The target was a phosphotransferase from unclassified Candidatus Epulonipiscium, possibly a single domain of it.

Target sequence: METFMILLPSMQDVQKFVNNISKINSDCDLICKRYIVDAKSLLGILSLDMSSPLELRIYSYDEDMKELIKEFLVE

Starting nanobody, numbered sequentially along the chain: QVQLVETGGGLVQTGGSLRLSCKASGRTSSINAYGWFRQAPGKERDFVAKINVESGSTTYADSVKGRFTISRDNASNMVYLLMNNLKPEDTAVYYCAALAAYKVSPYRYKLKSYWGQGTQVTVSS

Predicted complex (target, then binder):
Amino acid sequence: METFMILLPSMQDVQKFVNNISKINSDCDLICKRYIVDAKSLLGILSLDMSSPLELRIYSYDEDMKELIKEFLVE
Amino acid sequence: QVQLVETGGGLVQTGGSLRLSCKASGRTSSINAYGWFRQAPGKERDFVAKINVESGSTTYADSVKGRFTISRDNASNMVYLLMNNLKPEDTAVYYCAALAAYKVSPYRYKLKSYWGQGTQVTVSS
Repeated sequence: METFMILLPSMQDVQKFVNNISKINSDCDLICKRYIVDAKSLLGILSLDMSSPLELRIYSYDEDMKELIKEFLVE
Repeated sequence: QVQLVETGGGLVQTGGSLRLSCKASGRTSSINAYGWFRQAPGKERDFVAKINVESGSTTYADSVKGRFTISRDNASNMVYLLMNNLKPEDTAVYYCAALAAYKVSPYRYKLKSYWGQGTQVTVSS
């Protein structure tokens, strides 16, 4: 399992993120404060507070997957 | 534990109007948000509109802004999508969705999505 901090400041970033994360062959969660959502669920993500960074968890991480998420990483 | 049933789909002419309804039942007190999505044949399911239960704030896809209105009746657990000035490209199966919160620890909730069966909307030229 690997964790990352990501930022999704616009609706366009959210849609691009969901498209990319859906190509990852692993369960993925986004965590914000007390809420956990499926990272592949657009409705779930839109219900989070996106003004601050989100914790992304990829449970069966492969280093090849980083290319799909790196544009959203904080730092 | 949340069931959603869509009604109100049908055939309508270009420029026409239609109102979709979604009845939520089961553990409806746990629902944080409702949404409408649509899927045309051979395409991915697209976001249409969302309403937050607590704040009442709404979000729309650019393709439907100014034409579609999502609303909710808390007392009846009904969610509506009013579709005005319909176009042939609005033809799709429309799905109601709900996002429900479940406690997984003393201070943590998991949000789970629930989906209806869909209702067909067909807009003829």

Nothing was assayed, so all structures and effects on binding are model predictions.

Trial 1 made the replacements Y109W/S113L in the binder's CDR3. Y109 lay against target R34 and Y35 and formed backbone hydrogen bonds with R34 and I36, while S113 hydrogen-bonded to target S41. Applied to the parent sequence, the pair was predicted to disfavor binding strongly and was dropped. The model could no longer place the binder reliably. Extra bulk at 109 or the missing hydroxyl at 113 could have been responsible.

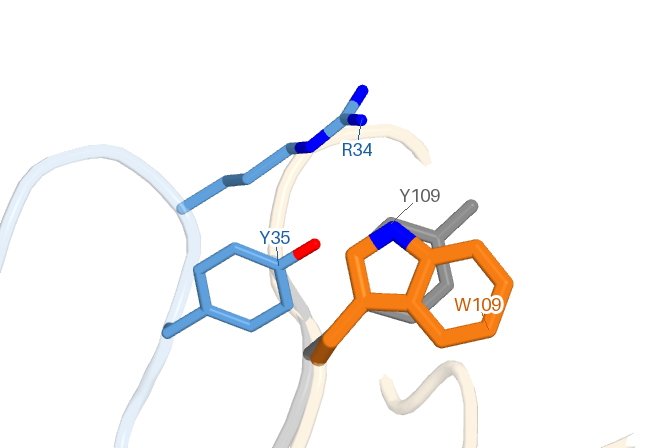
Binder Y109W beside target R34 and Y35, with the old side chain in gray, the new one in orange and target residues in blue. Throughout, dashed lines are the polar contacts of just the one model drawn; the text goes by what most predictions agree on, which may be fewer bonds.

Trial 2 tested A33N/Y107D. In CDR1, A33 only grazed target S47, as Y107 in CDR3 did target R34. With these in place, the binder was predicted to outperform the parent sequence, and both were carried forward. The new residues stayed just as peripheral. An aspartate might benefit from a nearby arginine, but no salt bridge appeared, and the contacts did not explain the gain.

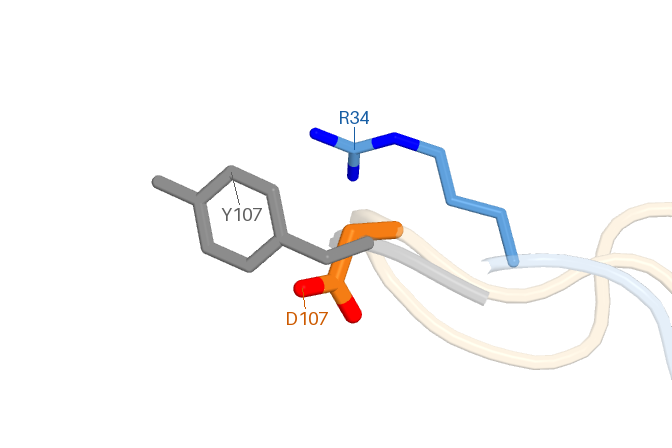
Binder Y107D near target R34.

Trial 3 introduced A97Y/V104M in CDR3, where A97 brushed target L43 and V104 brushed target I36. The predicted binding outcome, relative to the parent sequence, was a large loss, and neither was kept. No dependable pose emerged. A tyrosine may not have fitted in the space of an alanine at the base of the loop, though the methionine could also have contributed.

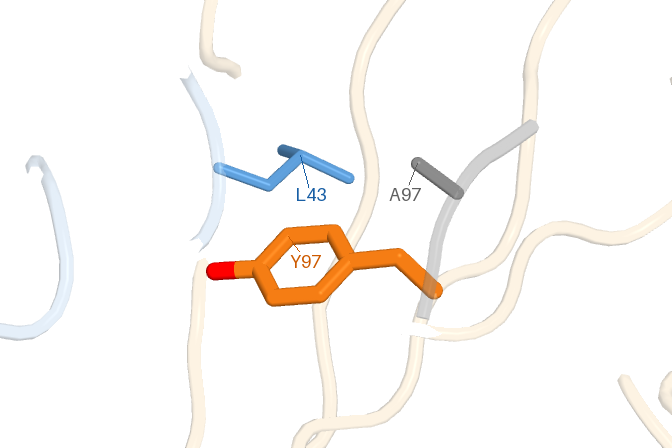
Binder A97Y near target L43.

Trial 4 made the single CDR3 replacement K110R. The lysine had only slight contact with target I36. The model flagged the variant as probably tighter than the parent sequence, and it became the new parent. R110 formed a salt bridge with target D29. Since the charge was unchanged, the gain likely came from arginine's longer reach and broad guanidinium group, which pairs well with a carboxylate.

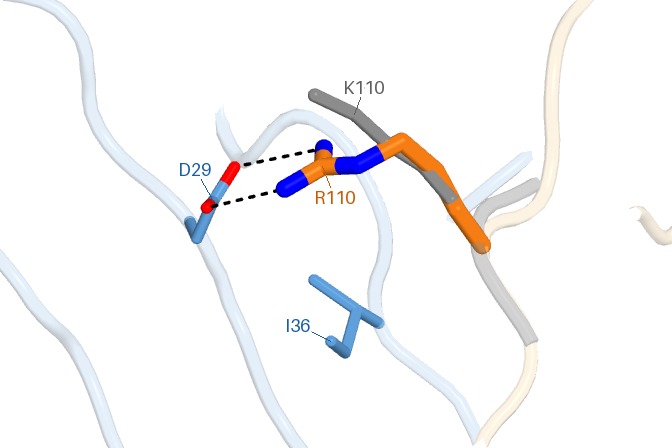
Binder K110R with target D29 and I36.

Trial 5 combined Y109R/L111E. Binder Y109 rested on target R34 and Y35, and L111 on target Y35 and V37, and both hydrogen-bonded to the target's backbone. Applied to the parent sequence, the pair disfavored predicted binding and was set aside. The backbone bonds survived, and E111 added a hydrogen bond to target S47. However, R109 brought a positive charge close to target R34, and E111 put a carboxylate against a hydrophobic patch. Either could have outweighed the new bond.

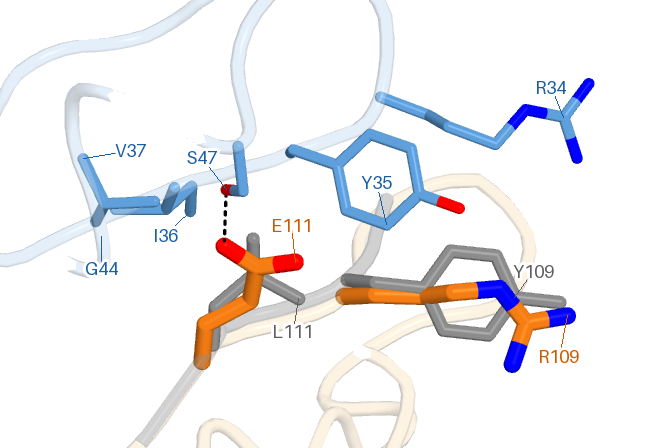
Binder Y109R/L111E with target R34, Y35, I36, V37, G44 and S47.

Trial 6 tested D107N, at a binder residue that scarcely reached target R34. With asparagine in place, the binder was expected to match the parent sequence, which stayed unchanged. N107 was equally remote from the target. The negative charge therefore seemed to matter little, arguing against attraction to R34 as the explanation for trial 2.

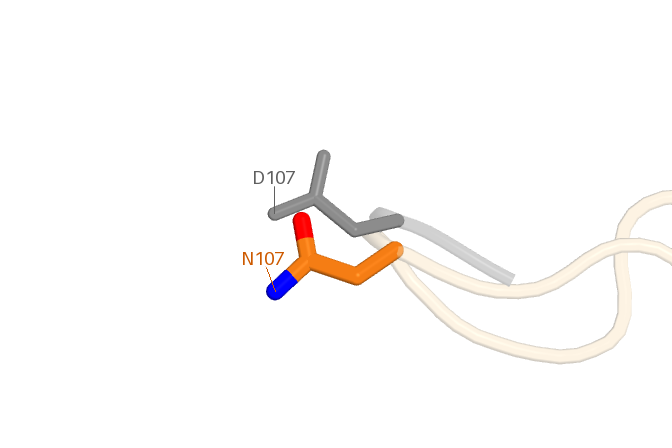
Binder D107N, with no target residue close enough to be drawn.

Trial 7 made D107Y/S113E, restoring the original tyrosine at the fringe near target R34 and replacing the serine that hydrogen-bonded to target S41. Compared with the parent sequence, the computed outcome was a gain, and both replacements were adopted. Y107 still only skimmed R34, and E113 kept the bond to S41. A charged carboxylate may accept that bond better than a hydroxyl does, but the glutamate was not tested alone.

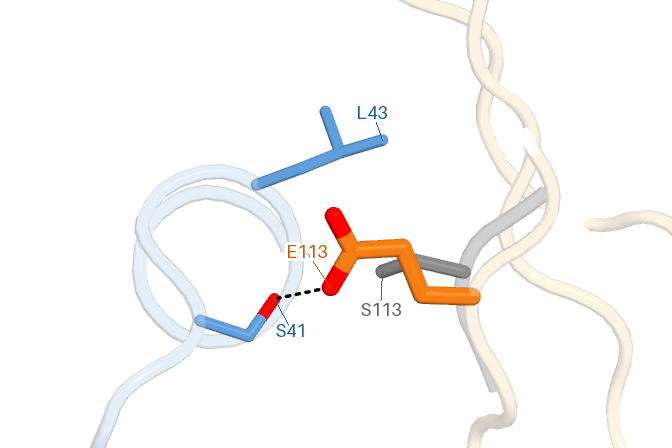
Binder S113E with target S41 and L43.

Trial 8 introduced K50Y/L99Y. K50 in CDR2 lay along target L43 and L46, and L99 in CDR3 covered target L43 and G44. The variant was flagged as probably much looser than the parent sequence and was discarded. Y50 kept both leucine contacts and hydrogen-bonded to the backbone of L46, while Y99 extended its contacts to target V37. These additions did not account for the loss, although two new rings around L43 may have crowded the site.

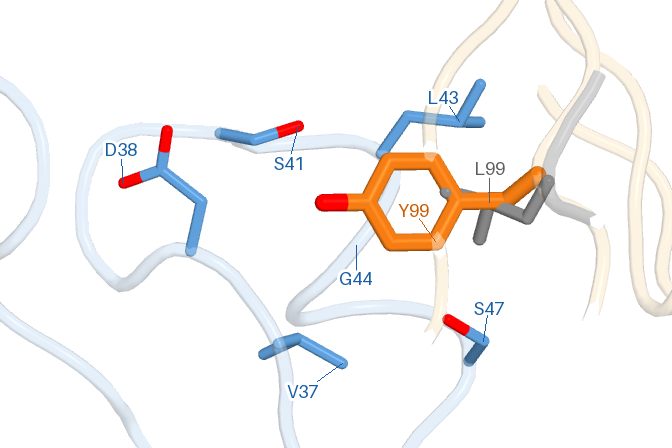
Binder L99Y with target V37, D38, S41, L43, G44 and S47.

Trial 9 tested K50F/Y107Q, again changing the lysine on target L43 and L46 and the residue at the edge of target R34. Applied to the parent sequence, these replacements were predicted to favor binding, and both were retained. F50 sat against the two leucines and also reached target S47, whereas Q107 remained marginal. A nonpolar ring plausibly suited this helical patch better than a charged lysine, though its contribution was not separated from that of Q107.

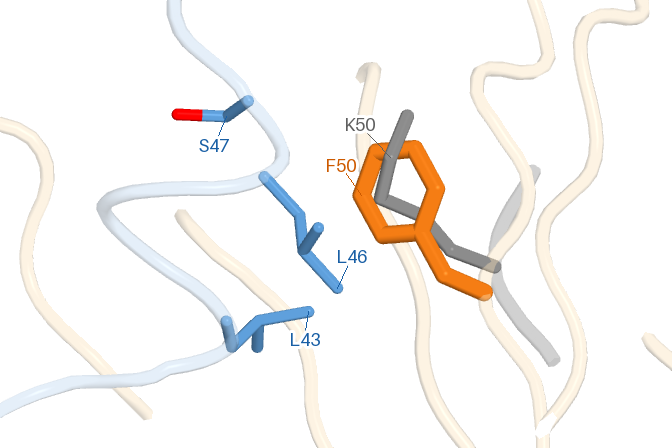
Binder K50F against target L43, L46 and S47.

Trial 10 made Y109F. The binder's tyrosine leaned on target Y35 and shared backbone hydrogen bonds with target R34 and I36. With phenylalanine in place, the binder matched the parent sequence in predicted binding, and Y109 was kept. F109 reproduced all those contacts, suggesting that the ring and main chain did the work and the hydroxyl was dispensable.

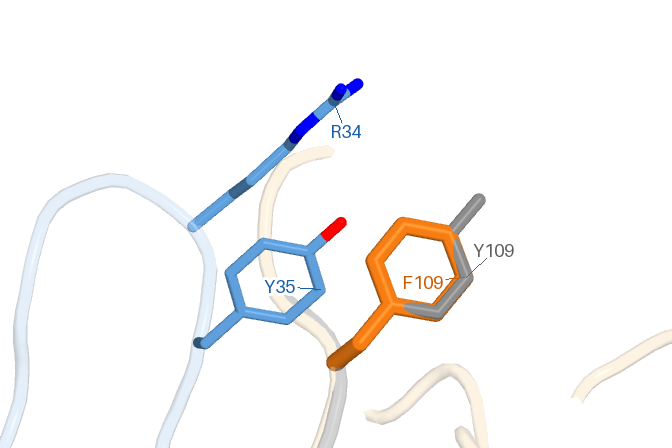
Binder Y109F beside target R34 and Y35.

Trial 11 tested R110S, at the binder arginine that formed the salt bridge with target D29. Against the parent sequence, the predicted outcome was a large loss, so arginine stayed. S110 only grazed target I36. The short, neutral side chain apparently gave up the salt bridge without supplying any useful contact in return.

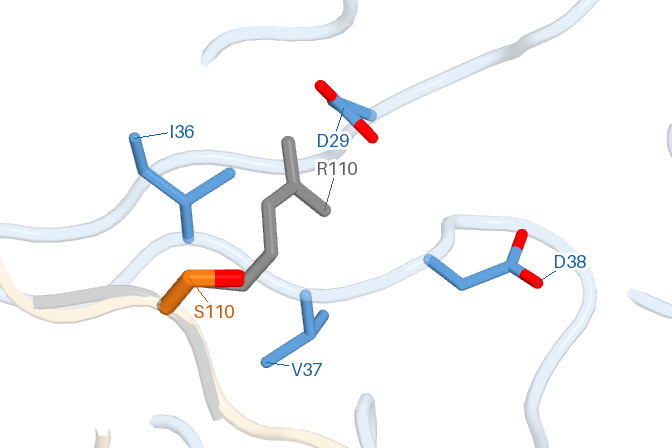
Binder R110S with target D29, I36, V37 and D38.

Trial 12 combined R108N/R110K. Binder R108 lay across target I31, R34 and I36 and hydrogen-bonded to the backbone of target K33, despite sitting near the like charge of target R57. R110 was paired with target D29. The model marked the variant as probably looser than the parent sequence, and it was not pursued. N108 kept only faint contacts and K110 formed no salt bridge, although binder Q107 gained a backbone hydrogen bond to target R34. Reverting to lysine was expected to cost something after trial 4, so the share due to N108 was unclear.

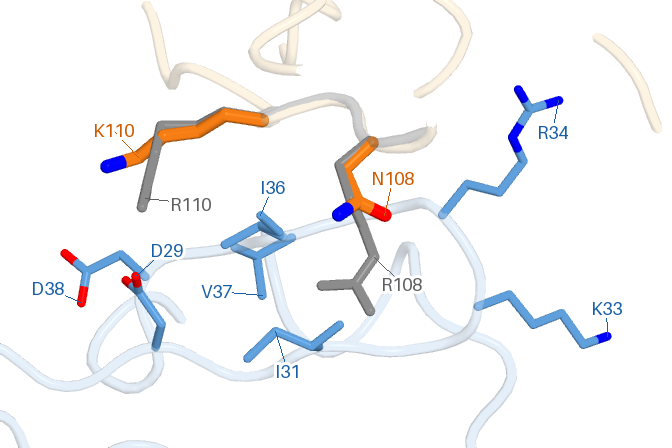
Binder R108N/R110K with target D29, I31, K33, R34, I36, V37 and D38.

Trial 13 made N33V/F50K. Binder N33 by then rested against target S47, and F50 spanned target L43, L46 and S47. Applied to the parent sequence, the pair disfavored binding in the model and was rejected. V33 hardly reached the target, K50 retained only L46, and binder framework residue F47 lost target L42. Binder E44 gained a hydrogen bond to target N19 and E113 settled against target S41, but these apparently did not offset the thinner coverage of the helix.

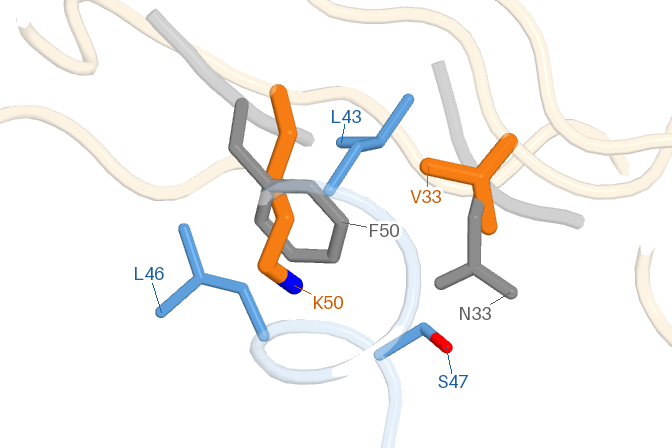
Binder N33V/F50K with target L43, L46 and S47.

Trial 14 tested F50S/E113F, replacing the binder's ring on target L43, L46 and S47 and its hydrogen-bond partner for target S41. With these in place, the binder was predicted to underperform the parent sequence by a wide margin, and neither was kept. S50 scarcely met the leucines, and F113 contacted L43 but could not bond to S41. Both the lost packing and the lost hydrogen bond were plausible causes.

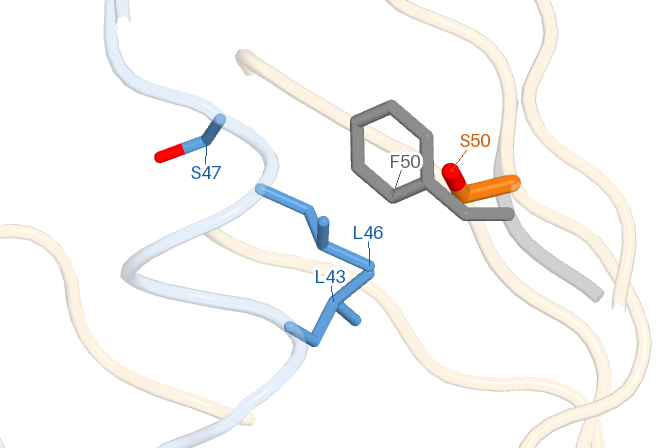
Binder F50S with target L43, L46 and S47.

Trial 15 introduced L111F/E113T. Binder L111 sat on target Y35 and V37 with a backbone bond to I36, and E113 bonded to target S41. The computed binding outcome, with the parent sequence as reference, was a large loss, and the pair was dropped. F111 preserved the leucine's contacts and added target S47, but T113 only brushed S41 and L43. Binder R108 also lost its bond to the backbone of target K33. The missing hydrogen bonds, or a loop nudged by the larger ring, may have been to blame.

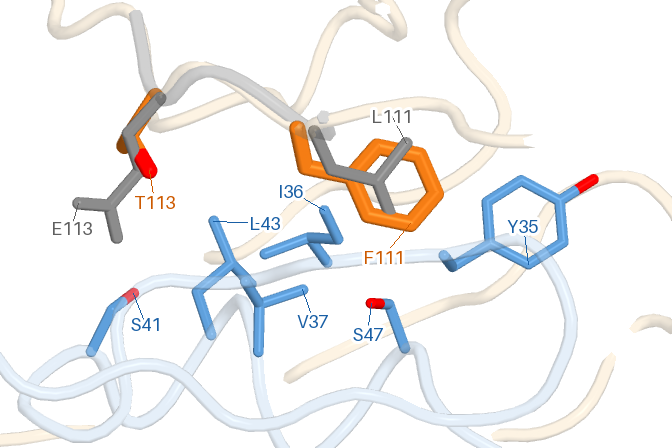
Binder L111F/E113T with target Y35, I36, V37, S41, L43 and S47.

Trial 16 made F50Y/R110W. Binder F50 covered target L43, L46 and S47, and R110 held the salt bridge to target D29. The variant was flagged as probably indistinguishable from the parent sequence, which was retained. Y50 kept the leucines but not S47, and W110 spread over target I36, V37 and D38. Broad packing may have substituted for the salt bridge, something serine could not offer. The apparent tolerance of Y50 also cast suspicion on L99Y in trial 8.

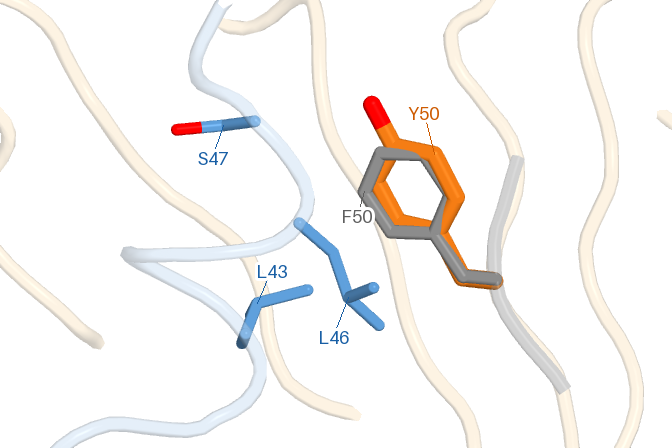
Binder F50Y with target L43, L46 and S47.

Trial 17 tested L99E/Q107K. Binder L99 lay over target L43 and G44, while Q107 was at the margin of target R34. Applied to the parent sequence, the replacements were expected to disfavor binding and were not adopted. E99 stayed on L43 and hydrogen-bonded to the backbone of G44, and K107 remained peripheral. Binder N32 and N33 gained hydrogen bonds to target Y35 and S47, respectively. The cost of partly burying a carboxylate may have exceeded these gains, though K107 could not be ruled out.

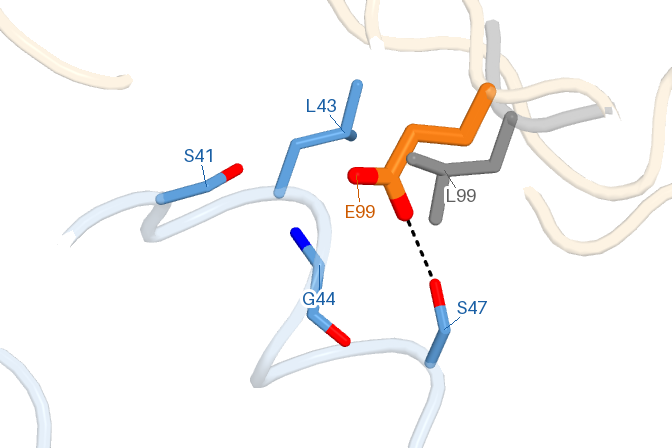
Binder L99E with target S41, L43, G44 and S47.

Trial 18 combined Y34S/T59I. Y34 in CDR1 made glancing contact with target L43, as T59 in CDR2 did with target M11. With both in place, the binder was predicted to match the parent sequence, so they were left out. S34 stayed marginal, and I59 nestled against target L46. Binder N33 traded packing against target S47 for a hydrogen bond to it, and F50 lost that residue. These small shifts may have cancelled out.

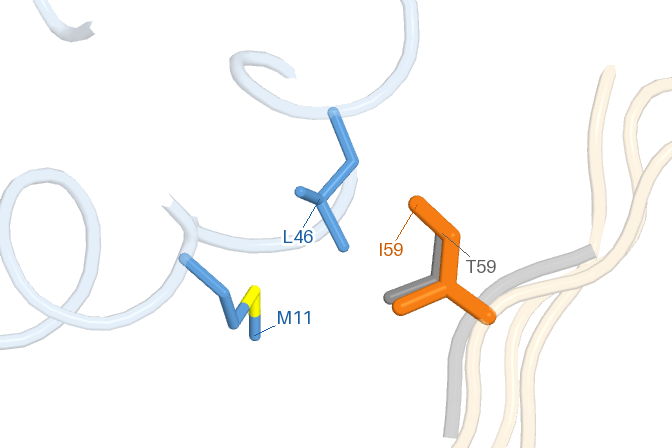
Binder T59I with target M11 and L46.

Trial 19 made G35Y/A97V, at small binder residues in CDR1 and CDR3 that each just reached target L43. The predicted outcome relative to the parent sequence was a large loss, and both were discarded. The new side chains pressed against L43, but binder F50 lost target L43 and L46, and binder F47 lost target L42. The added bulk probably displaced the helix from its seat on the nanobody.

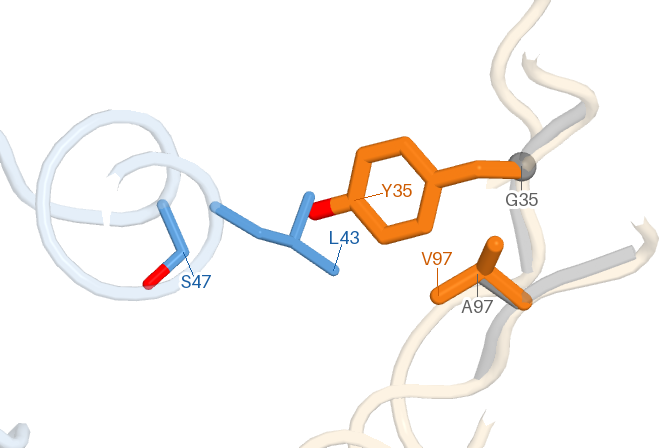
Binder G35Y/A97V with target L43 and S47, the old binder overlaid on the new pose.

The best design overall came from trial 9 and carried A33N/K50F/Y107Q/K110R/S113E relative to the start. It was predicted to bind far better than the starting nanobody, with a confidently modelled interface.

Final sequence: QVQLVETGGGLVQTGGSLRLSCKASGRTSSINNYGWFRQAPGKERDFVAFINVESGSTTYADSVKGRFTISRDNASNMVYLLMNNLKPEDTAVYYCAALAAYKVSPQRYRLKEYWGQGTQVTVSS

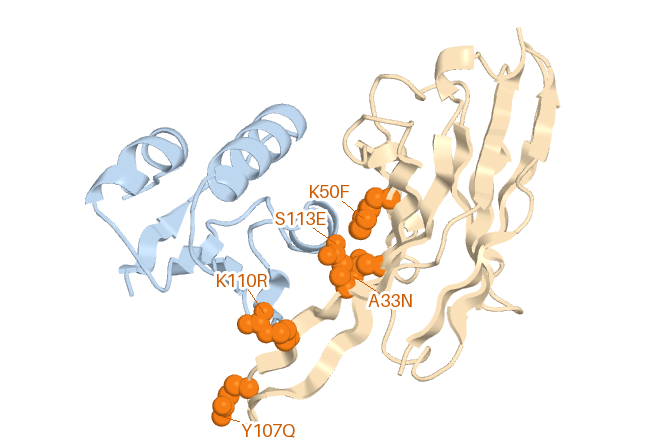
The final complex, with the target in pale blue, the binder in pale orange and side chains that differ from the start as orange spheres.

Overall, the predictions favored a binder that covered the target's hydrophobic helical patch and ran CDR3 along the neighboring strand. Binder F37, F47, F50 and L99 together enclosed target M11, L42, L43 and L46. The preferred designs had an aromatic ring at binder position 50, leucine at 99 and small residues at 35 and 97.

Along the strand, binder 109 and 111 supplied backbone hydrogen bonds, with tyrosine or phenylalanine at 109 and leucine at 111 resting on target Y35. Binder R108 lay across target I31 and I36. Position 110 needed a large side chain that engaged the target, either arginine paired with D29 or, apparently, tryptophan lying over I36 to D38. Position 113 was best served by a hydrogen-bond partner for target S41, glutamate in the best design, while 107 accepted varied residues.

The predictions argued against extra bulk around target L43, carboxylates at binder 99 or 111, a short side chain at 110 and loss of the bond to target S41. Except at 110, these warnings rested on paired replacements and were correspondingly less certain.